Interviewer: The target is large ribosomal subunit protein bL25 from Thiotrichales.

Target sequence: MANFVLKAEKREDLGTGASRRLRRAGKIPAVIYGGEKEAVSVLLDHDKVLHSTEDKAFFSSEITLDIDGKQEKVIIKALQRHPYKVKLIHADFMRV

Starting binder: SRVLMDKFREITQAAMRGEISNREAARRLRALAVEAEGDPYARRQVKSMYRLAQAAVRQEEREAQ

Predicted starting complex, target first:
Amino acid sequence: MANFVLKAEKREDLGTGASRRLRRAGKIPAVIYGGEKEAVSVLLDHDKVLHSTEDKAFFSSEITLDIDGKQEKVIIKALQRHPYKVKLIHADFMRV
Amino acid sequence: SRVLMDKFREITQAAMRGEISNREAARRLRALAVEAEGDPYARRQVKSMYRLAQAAVRQEEREAQ
Repeated sequence: MANFVLKAEKREDLGTGASRRLRRAGKIPAVIYGGEKEAVSVLLDHDKVLHSTEDKAFFSSEITLDIDGKQEKVIIKALQRHPYKVKLIHADFMRV
Repeated sequence: SRVLMDKFREITQAAMRGEISNREAARRLRALAVEAEGDPYARRQVKSMYRLAQAAVRQEEREAQ
């Protein structure tokens, strides 16, 4: 019954750039790979992902990613957390 | 193979953390694609990410002007 939906914004690079005034705060980078599609790099809203992880079902459920208006079904494969803060660093999702 | 996909994830994550440059990520992904000969699934994923890393390098070069 858990139904996770996350919005994602496609990005053109792989790395987390240095912080800039134009870079939106509160995003985490992620990569989506697998299936019969090419891998893509995206940004997600940090607080929404963090809130979703408070439900342990998030780690065992299909997640719907809305990538610039296109929906994909994924599972989370990796999540890196900050060693000192309640903060997520990056995530990997695999298409199902 | 699991080993190849683990290497793929390690390279990708290092680039996302900023531990390696996009150019270095592209170099490592190209080498991994050669290693993945005979594993079409892994090779497809690696080559797809390689293209993304190359696009990122081209973007950085444009912004450096």

Designer: All structures and binding changes here are computed predictions, unconfirmed by measurement.

Interviewer: What does A15T, in the binder's first helix, do?

Designer: Predicted affinity is essentially unchanged. Threonine adds a hydroxyl and a branch, but neither version has a reliable placement on the target. The starting design remains the baseline, the best so far, on which each step builds.

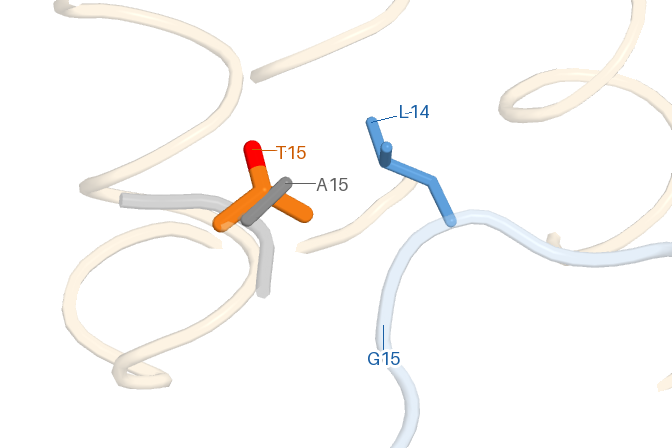
A15T is shown with target Leu14 and Gly15, with the old side chain gray, the new one orange and target residues blue. Throughout, dashed lines are the polar contacts of just the one model drawn; the description keeps to bonds found in a majority of the models.

Interviewer: And N22H, in the second helix?

Designer: It ranks about level with the baseline and is not kept. With either the amide or the imidazole ring, the binder's position is uncertain.

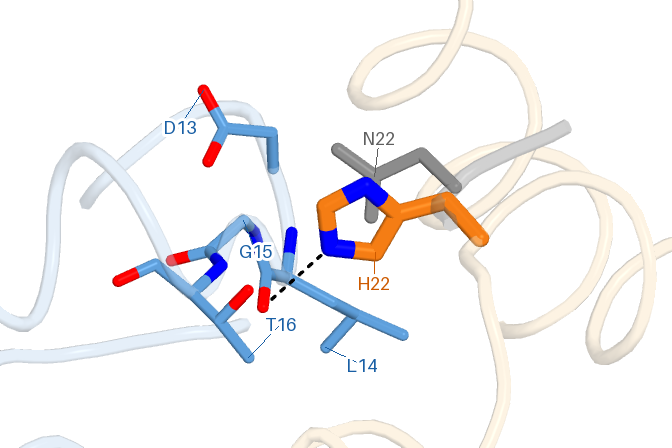
N22H is shown with target Asp13, Leu14, Gly15 and Thr16.

Interviewer: What about M49Y, in the third helix?

Designer: The calculation disfavors it. A rigid ring replaces a flexible chain, but there are no trustworthy contacts to explain the decline.

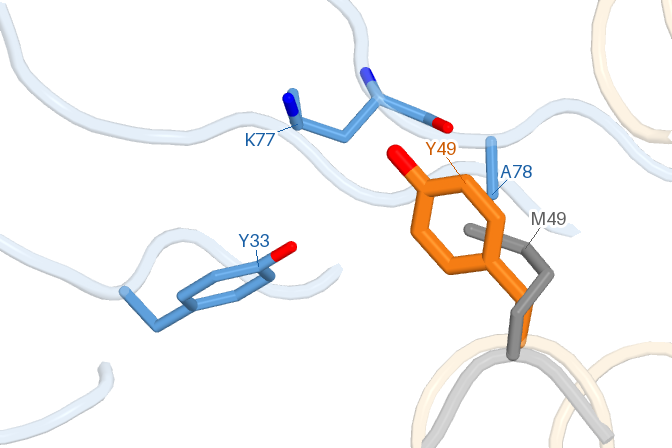
M49Y is shown with target Tyr33, Lys77 and Ala78, the old binder overlaid on the new pose.

Interviewer: How does L52Y fare, on the same helix?

Designer: It makes little difference to the ranking, so leucine stays. The larger aromatic side chain leaves the docking unresolved.

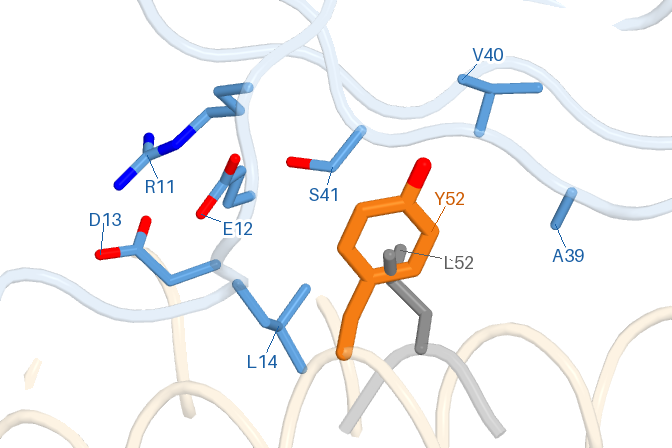
L52Y is shown with target Arg11 to Leu14 and Ala39 to Ser41.

Interviewer: And Q59R, further along that helix?

Designer: Predicted affinity increases greatly, and this becomes the baseline. The binder now has a well-defined placement, its Arg59 lying against target Glu12 and hydrogen bonding to that loop residue's backbone. Arginine's long reach and hydrogen bond donors plausibly anchor this end of the helix.

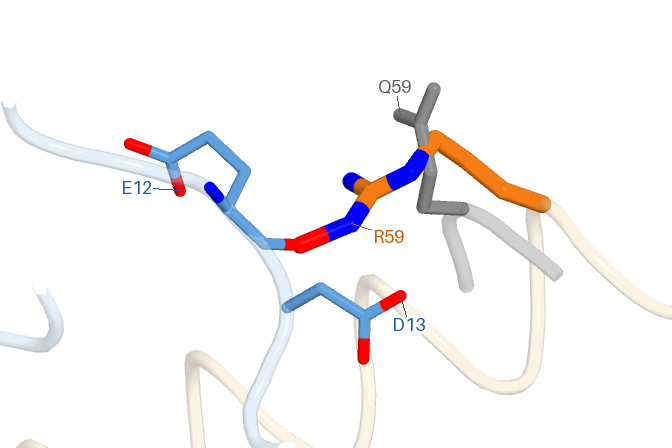
Q59R is shown with target Glu12 and Asp13.

Interviewer: With Arg59 in place, what does M16F do in the first helix?

Designer: It ranks far lower. Binder Met16 rests against target Pro29, Ala30, Val31 and His90, all in strands. Phenylalanine keeps these and adds target Leu14 and a backbone hydrogen bond to target Arg23, but binder Thr12 loses Leu14, and binder Arg44 loses its bond to target Glu36. The rigid ring may fit only by displacing other parts of the interface.

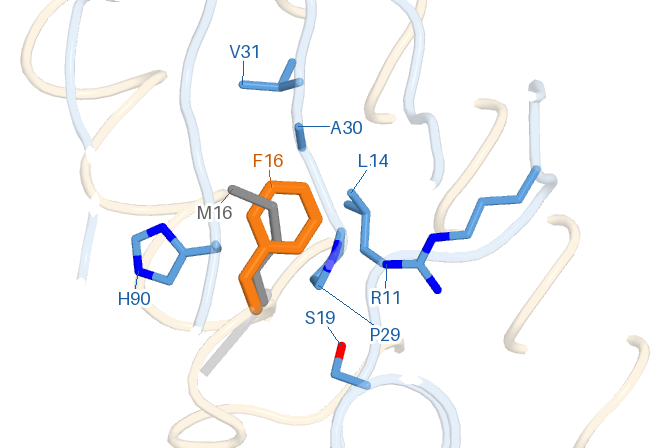
M16F is shown with target Leu14, Pro29, Ala30, Val31 and His90.

Interviewer: What happens with A56G, in the third helix?

Designer: It is expected to reduce affinity. Binder Ala56 sits against target Asp13, whereas glycine only grazes Asp13 and neighboring Glu12. Other contacts come and go, but losing the methyl group probably costs both packing and helix stability.

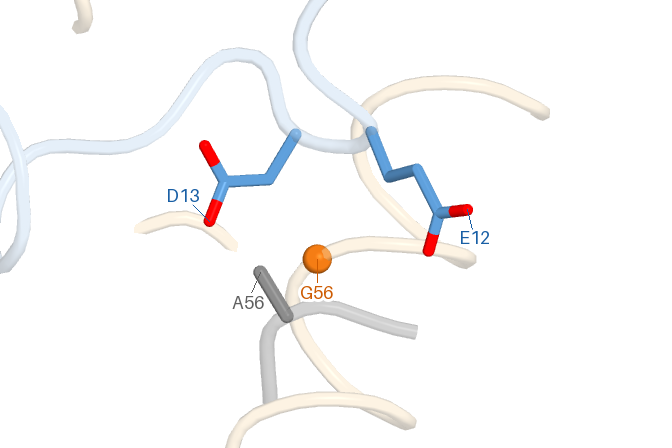
A56G is shown with target Glu12 and Asp13.

Interviewer: And R44H, earlier in that helix?

Designer: Predicted affinity decreases. Binder Arg44 lies along the target loop of Glu36, Lys37 and Glu38, hydrogen bonding to the Glu36 backbone. Histidine hardly reaches these residues, suggesting that this mostly acidic stretch suits a long, positive side chain.

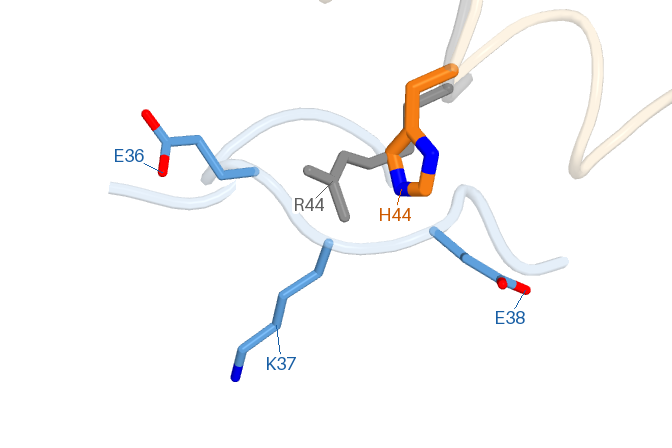
R44H is shown with target Glu36, Lys37 and Glu38.

Interviewer: What comes of F8I, in the first helix?

Designer: The calculation strongly disfavors it. Binder Phe8 covers target Val31 and Tyr33, and with isoleucine the binder can no longer be placed reliably. The smaller, branched side chain probably cannot span that hydrophobic strand surface as a flat ring does.

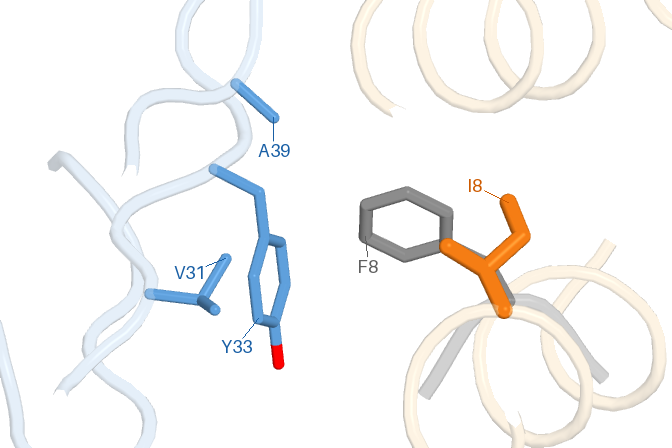
F8I is shown with target Val31, Tyr33 and Ala39.

Interviewer: How about R17G, on the same helix?

Designer: The ranking holds about steady, and the baseline keeps arginine. Binder Arg17 leans on target His90, while glycine just brushes target Thr16, Ile89 and His90. Either that packing matters little, or a new backbone hydrogen bond from binder Gln13 to His90 helps offset its loss.

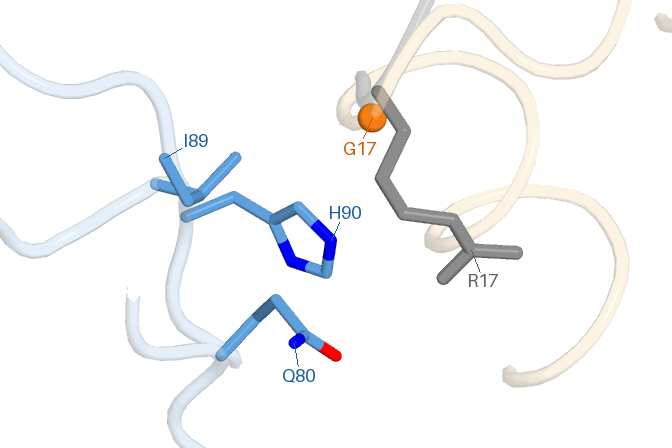
R17G is shown with target Gln80, Ile89 and His90.

Interviewer: And the substitution S48E, in the third helix?

Designer: Predicted affinity decreases sharply. Binder Ser48 fits against target Glu38 and hydrogen bonds to the backbone of target Ala39, but the variant has no dependable docking. Glutamate is likely too large, cannot donate that bond, and would put negative charge beside Glu38.

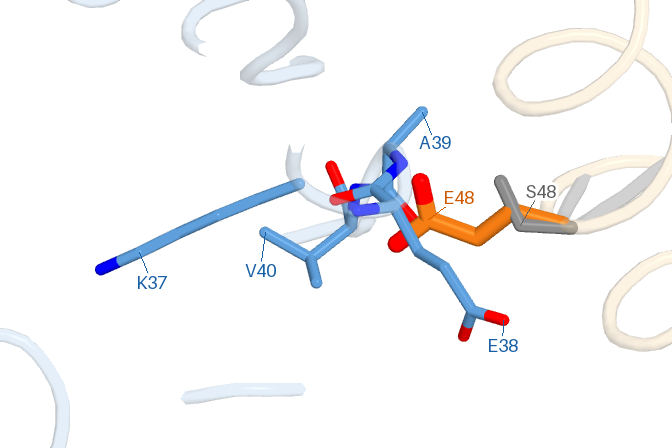
S48E is shown with target Lys37 to Val40, the variant overlaid on the earlier design's pose.

Interviewer: What does L52W do, one turn further on?

Designer: It ranks far below the baseline. Binder Leu52 nestles among target Glu12, Asp13, Leu14 and Ser41. Tryptophan keeps the first two but trades the others for target Arg11 and Val40, and contacts change elsewhere too. Its bulk may suit this site poorly; tyrosine's neutral result came before the binder had a defined placement to disturb.

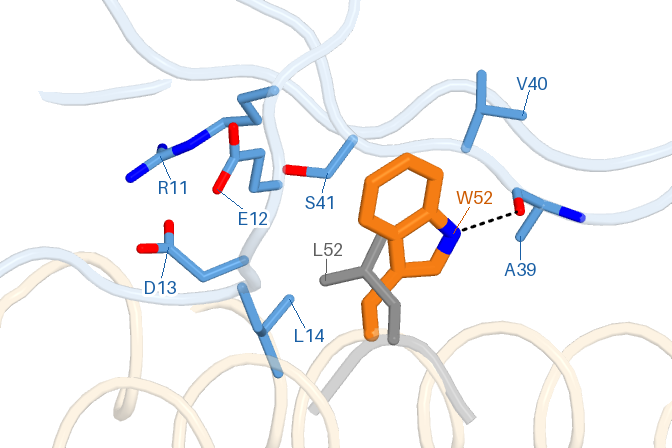
L52W is shown with target Arg11 to Leu14 and Ala39 to Ser41.

Interviewer: And M16H, back in the first helix?

Designer: This step is expected to reduce affinity greatly. Histidine retains target Pro29, Ala30 and His90 and gains Leu14, but loses methionine's contact with Val31. Binder Thr12 again parts from target Leu14. Both rings tried here seem to fit less well than a flexible, nonpolar chain.

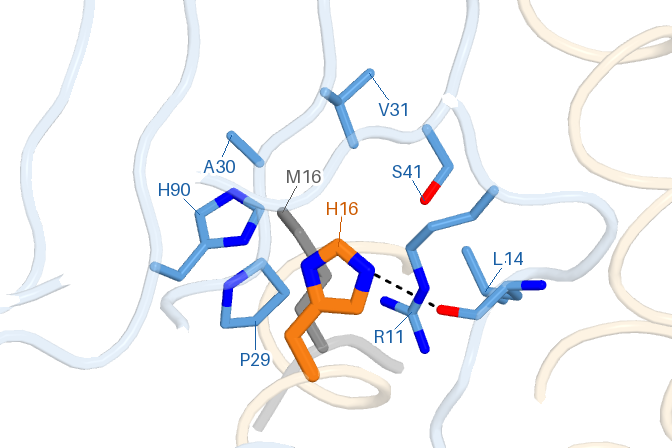
M16H is shown with target Leu14, Pro29, Ala30, Val31 and His90.

Interviewer: How does L52Q fare?

Designer: It is heavily disfavored by the calculation. Glutamine exchanges leucine's packing for hydrogen bonds to the backbone of target Ala39 and Ser41. Binder Arg59 gains a salt bridge with target Asp13 but loses its bond to the Glu12 backbone. The new polar contacts apparently do not repay what is lost.

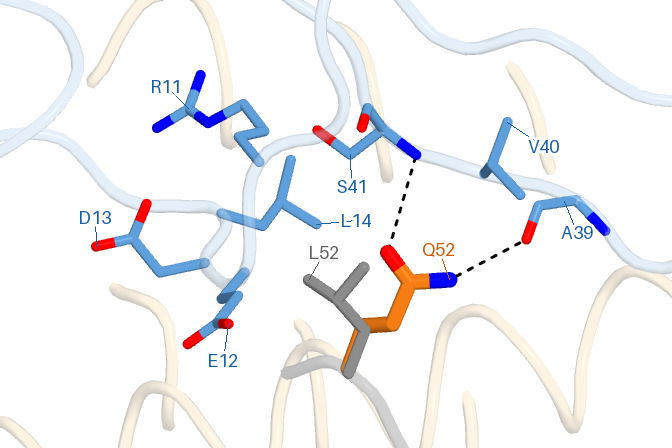
L52Q is shown with target Arg11 to Leu14 and Ala39 to Ser41.

Interviewer: What about A25T, in the second helix?

Designer: It ranks higher and joins Q59R in the baseline. Both alanine and threonine only skim target Leu14. Binder Asn22 loses its hydrogen bond to target Asp13, and binder Leu52 loses target Leu14 and Ser41, so the contacts do not explain the gain.

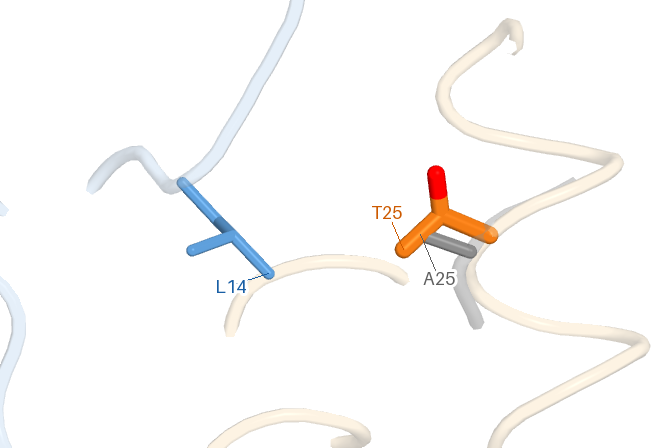
A25T is shown with target Leu14.

Interviewer: What does M16F do on this baseline?

Designer: Predicted affinity again decreases steeply. Phenylalanine keeps methionine's partners and adds target Leu14 and Arg23 as before, while binder Thr12 and Ala15 both lose Leu14, and binder Gln13 loses its packing against target Asp92. The ring appears to gain contacts at its neighbors' expense.

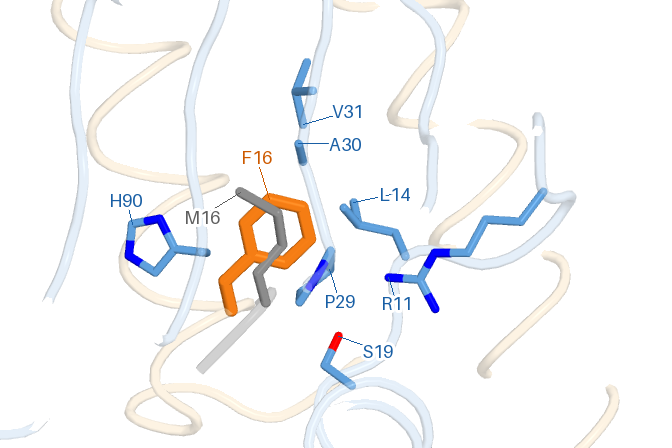
M16F is shown with target Leu14, Pro29, Ala30, Val31 and His90.

Interviewer: And N22I, in the second helix?

Designer: That substitution ranks much lower. Binder Asn22 lightly touches target Asp13 and Gly15, whereas isoleucine presses against target Leu14 and the binder shifts. New contacts form, but binder Met5, Thr12 and Gln13 lose their packing with target Tyr33, Leu14 and His90, respectively. A hydrophobic side chain here may draw the binder into a poorer arrangement.

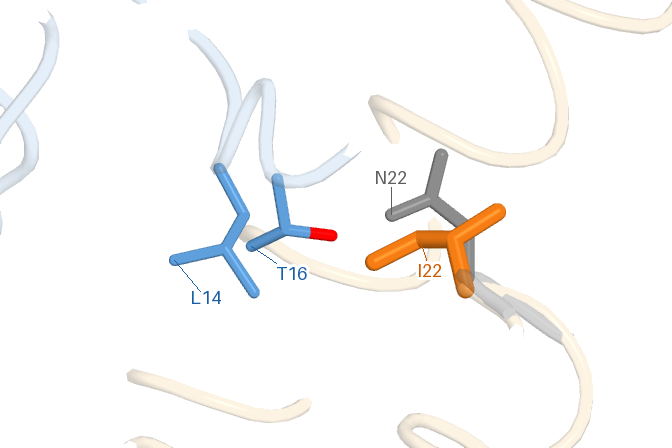
N22I is shown with target Leu14 and Thr16, the old binder overlaid on the new pose.

Interviewer: What happens with Y41E, in the third helix?

Designer: Expected affinity stays about the same, so tyrosine remains. Binder Tyr41 rests on target Gly34, while glutamate meets target Glu36 and hydrogen bonds to its backbone. One loop contact seems to stand in for another.

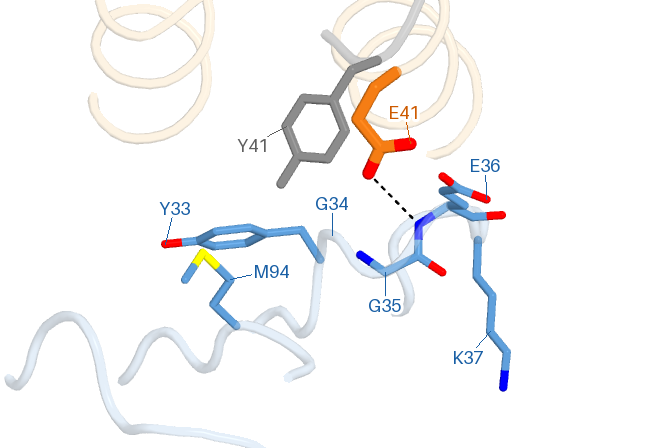
Y41E is shown with target Tyr33 to Lys37 and Met94.

Interviewer: And L52G?

Designer: The calculation disfavors it. In this baseline, binder Leu52 lies against target Glu12, which glycine scarcely reaches. Binder Arg59 also swaps its hydrogen bond to the Glu12 backbone for a salt bridge with that residue. Alongside tryptophan and glutamine, this suggests that the docked binder prefers a medium-sized nonpolar side chain here.

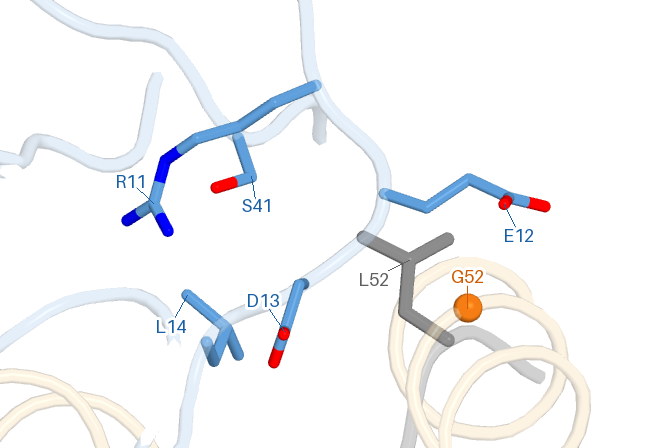
L52G is shown with target Arg11 to Leu14 and Ser41.

Interviewer: Which design is best overall?

Designer: The one carrying Q59R and A25T, which ranks far higher than the start and has a confidently predicted interface.

Its sequence is: SRVLMDKFREITQAAMRGEISNRETARRLRALAVEAEGDPYARRQVKSMYRLAQAAVRREEREAQ

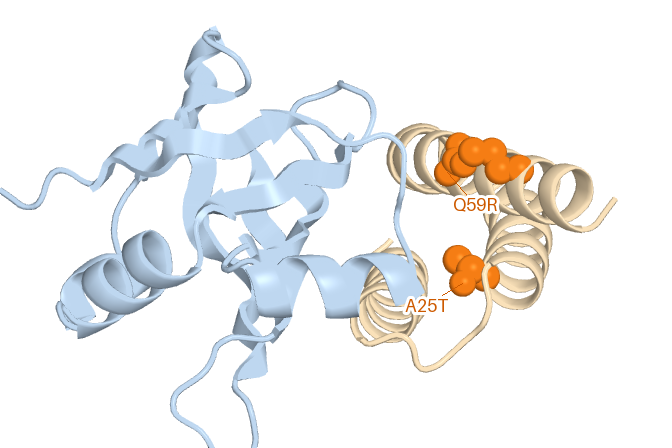
The whole complex is shown with the target pale blue, the binder pale orange, and binder Thr25 and Arg59 as orange spheres.

Interviewer: What does this target want from a binder?

Designer: On the target's strands, the predictions favor nonpolar side chains of particular shapes: an aromatic ring at binder position 8 over target Val31 and Tyr33, and flexible methionine at 16 against target Pro29 to Val31 and His90.

Along the target's loops, they favor side chains that hydrogen bond to the backbone: binder Arg59 to target Glu12, binder Arg44 to target Glu36, and the small binder Ser48 to target Ala39. They also prefer the modest nonpolar packing of binder Leu52 and Ala56, and threonine at 25 for reasons that are unclear. Binder positions 17 and 41 each tolerate the one substitution tried.

The predictions argue against rings at binder position 16, isoleucine at 8 or 22, histidine at 44, glutamate at 48, tryptophan or glutamine at 52, and glycine at 52 or 56. They tend to disfavor a new contact when it displaces those already holding the binder in place.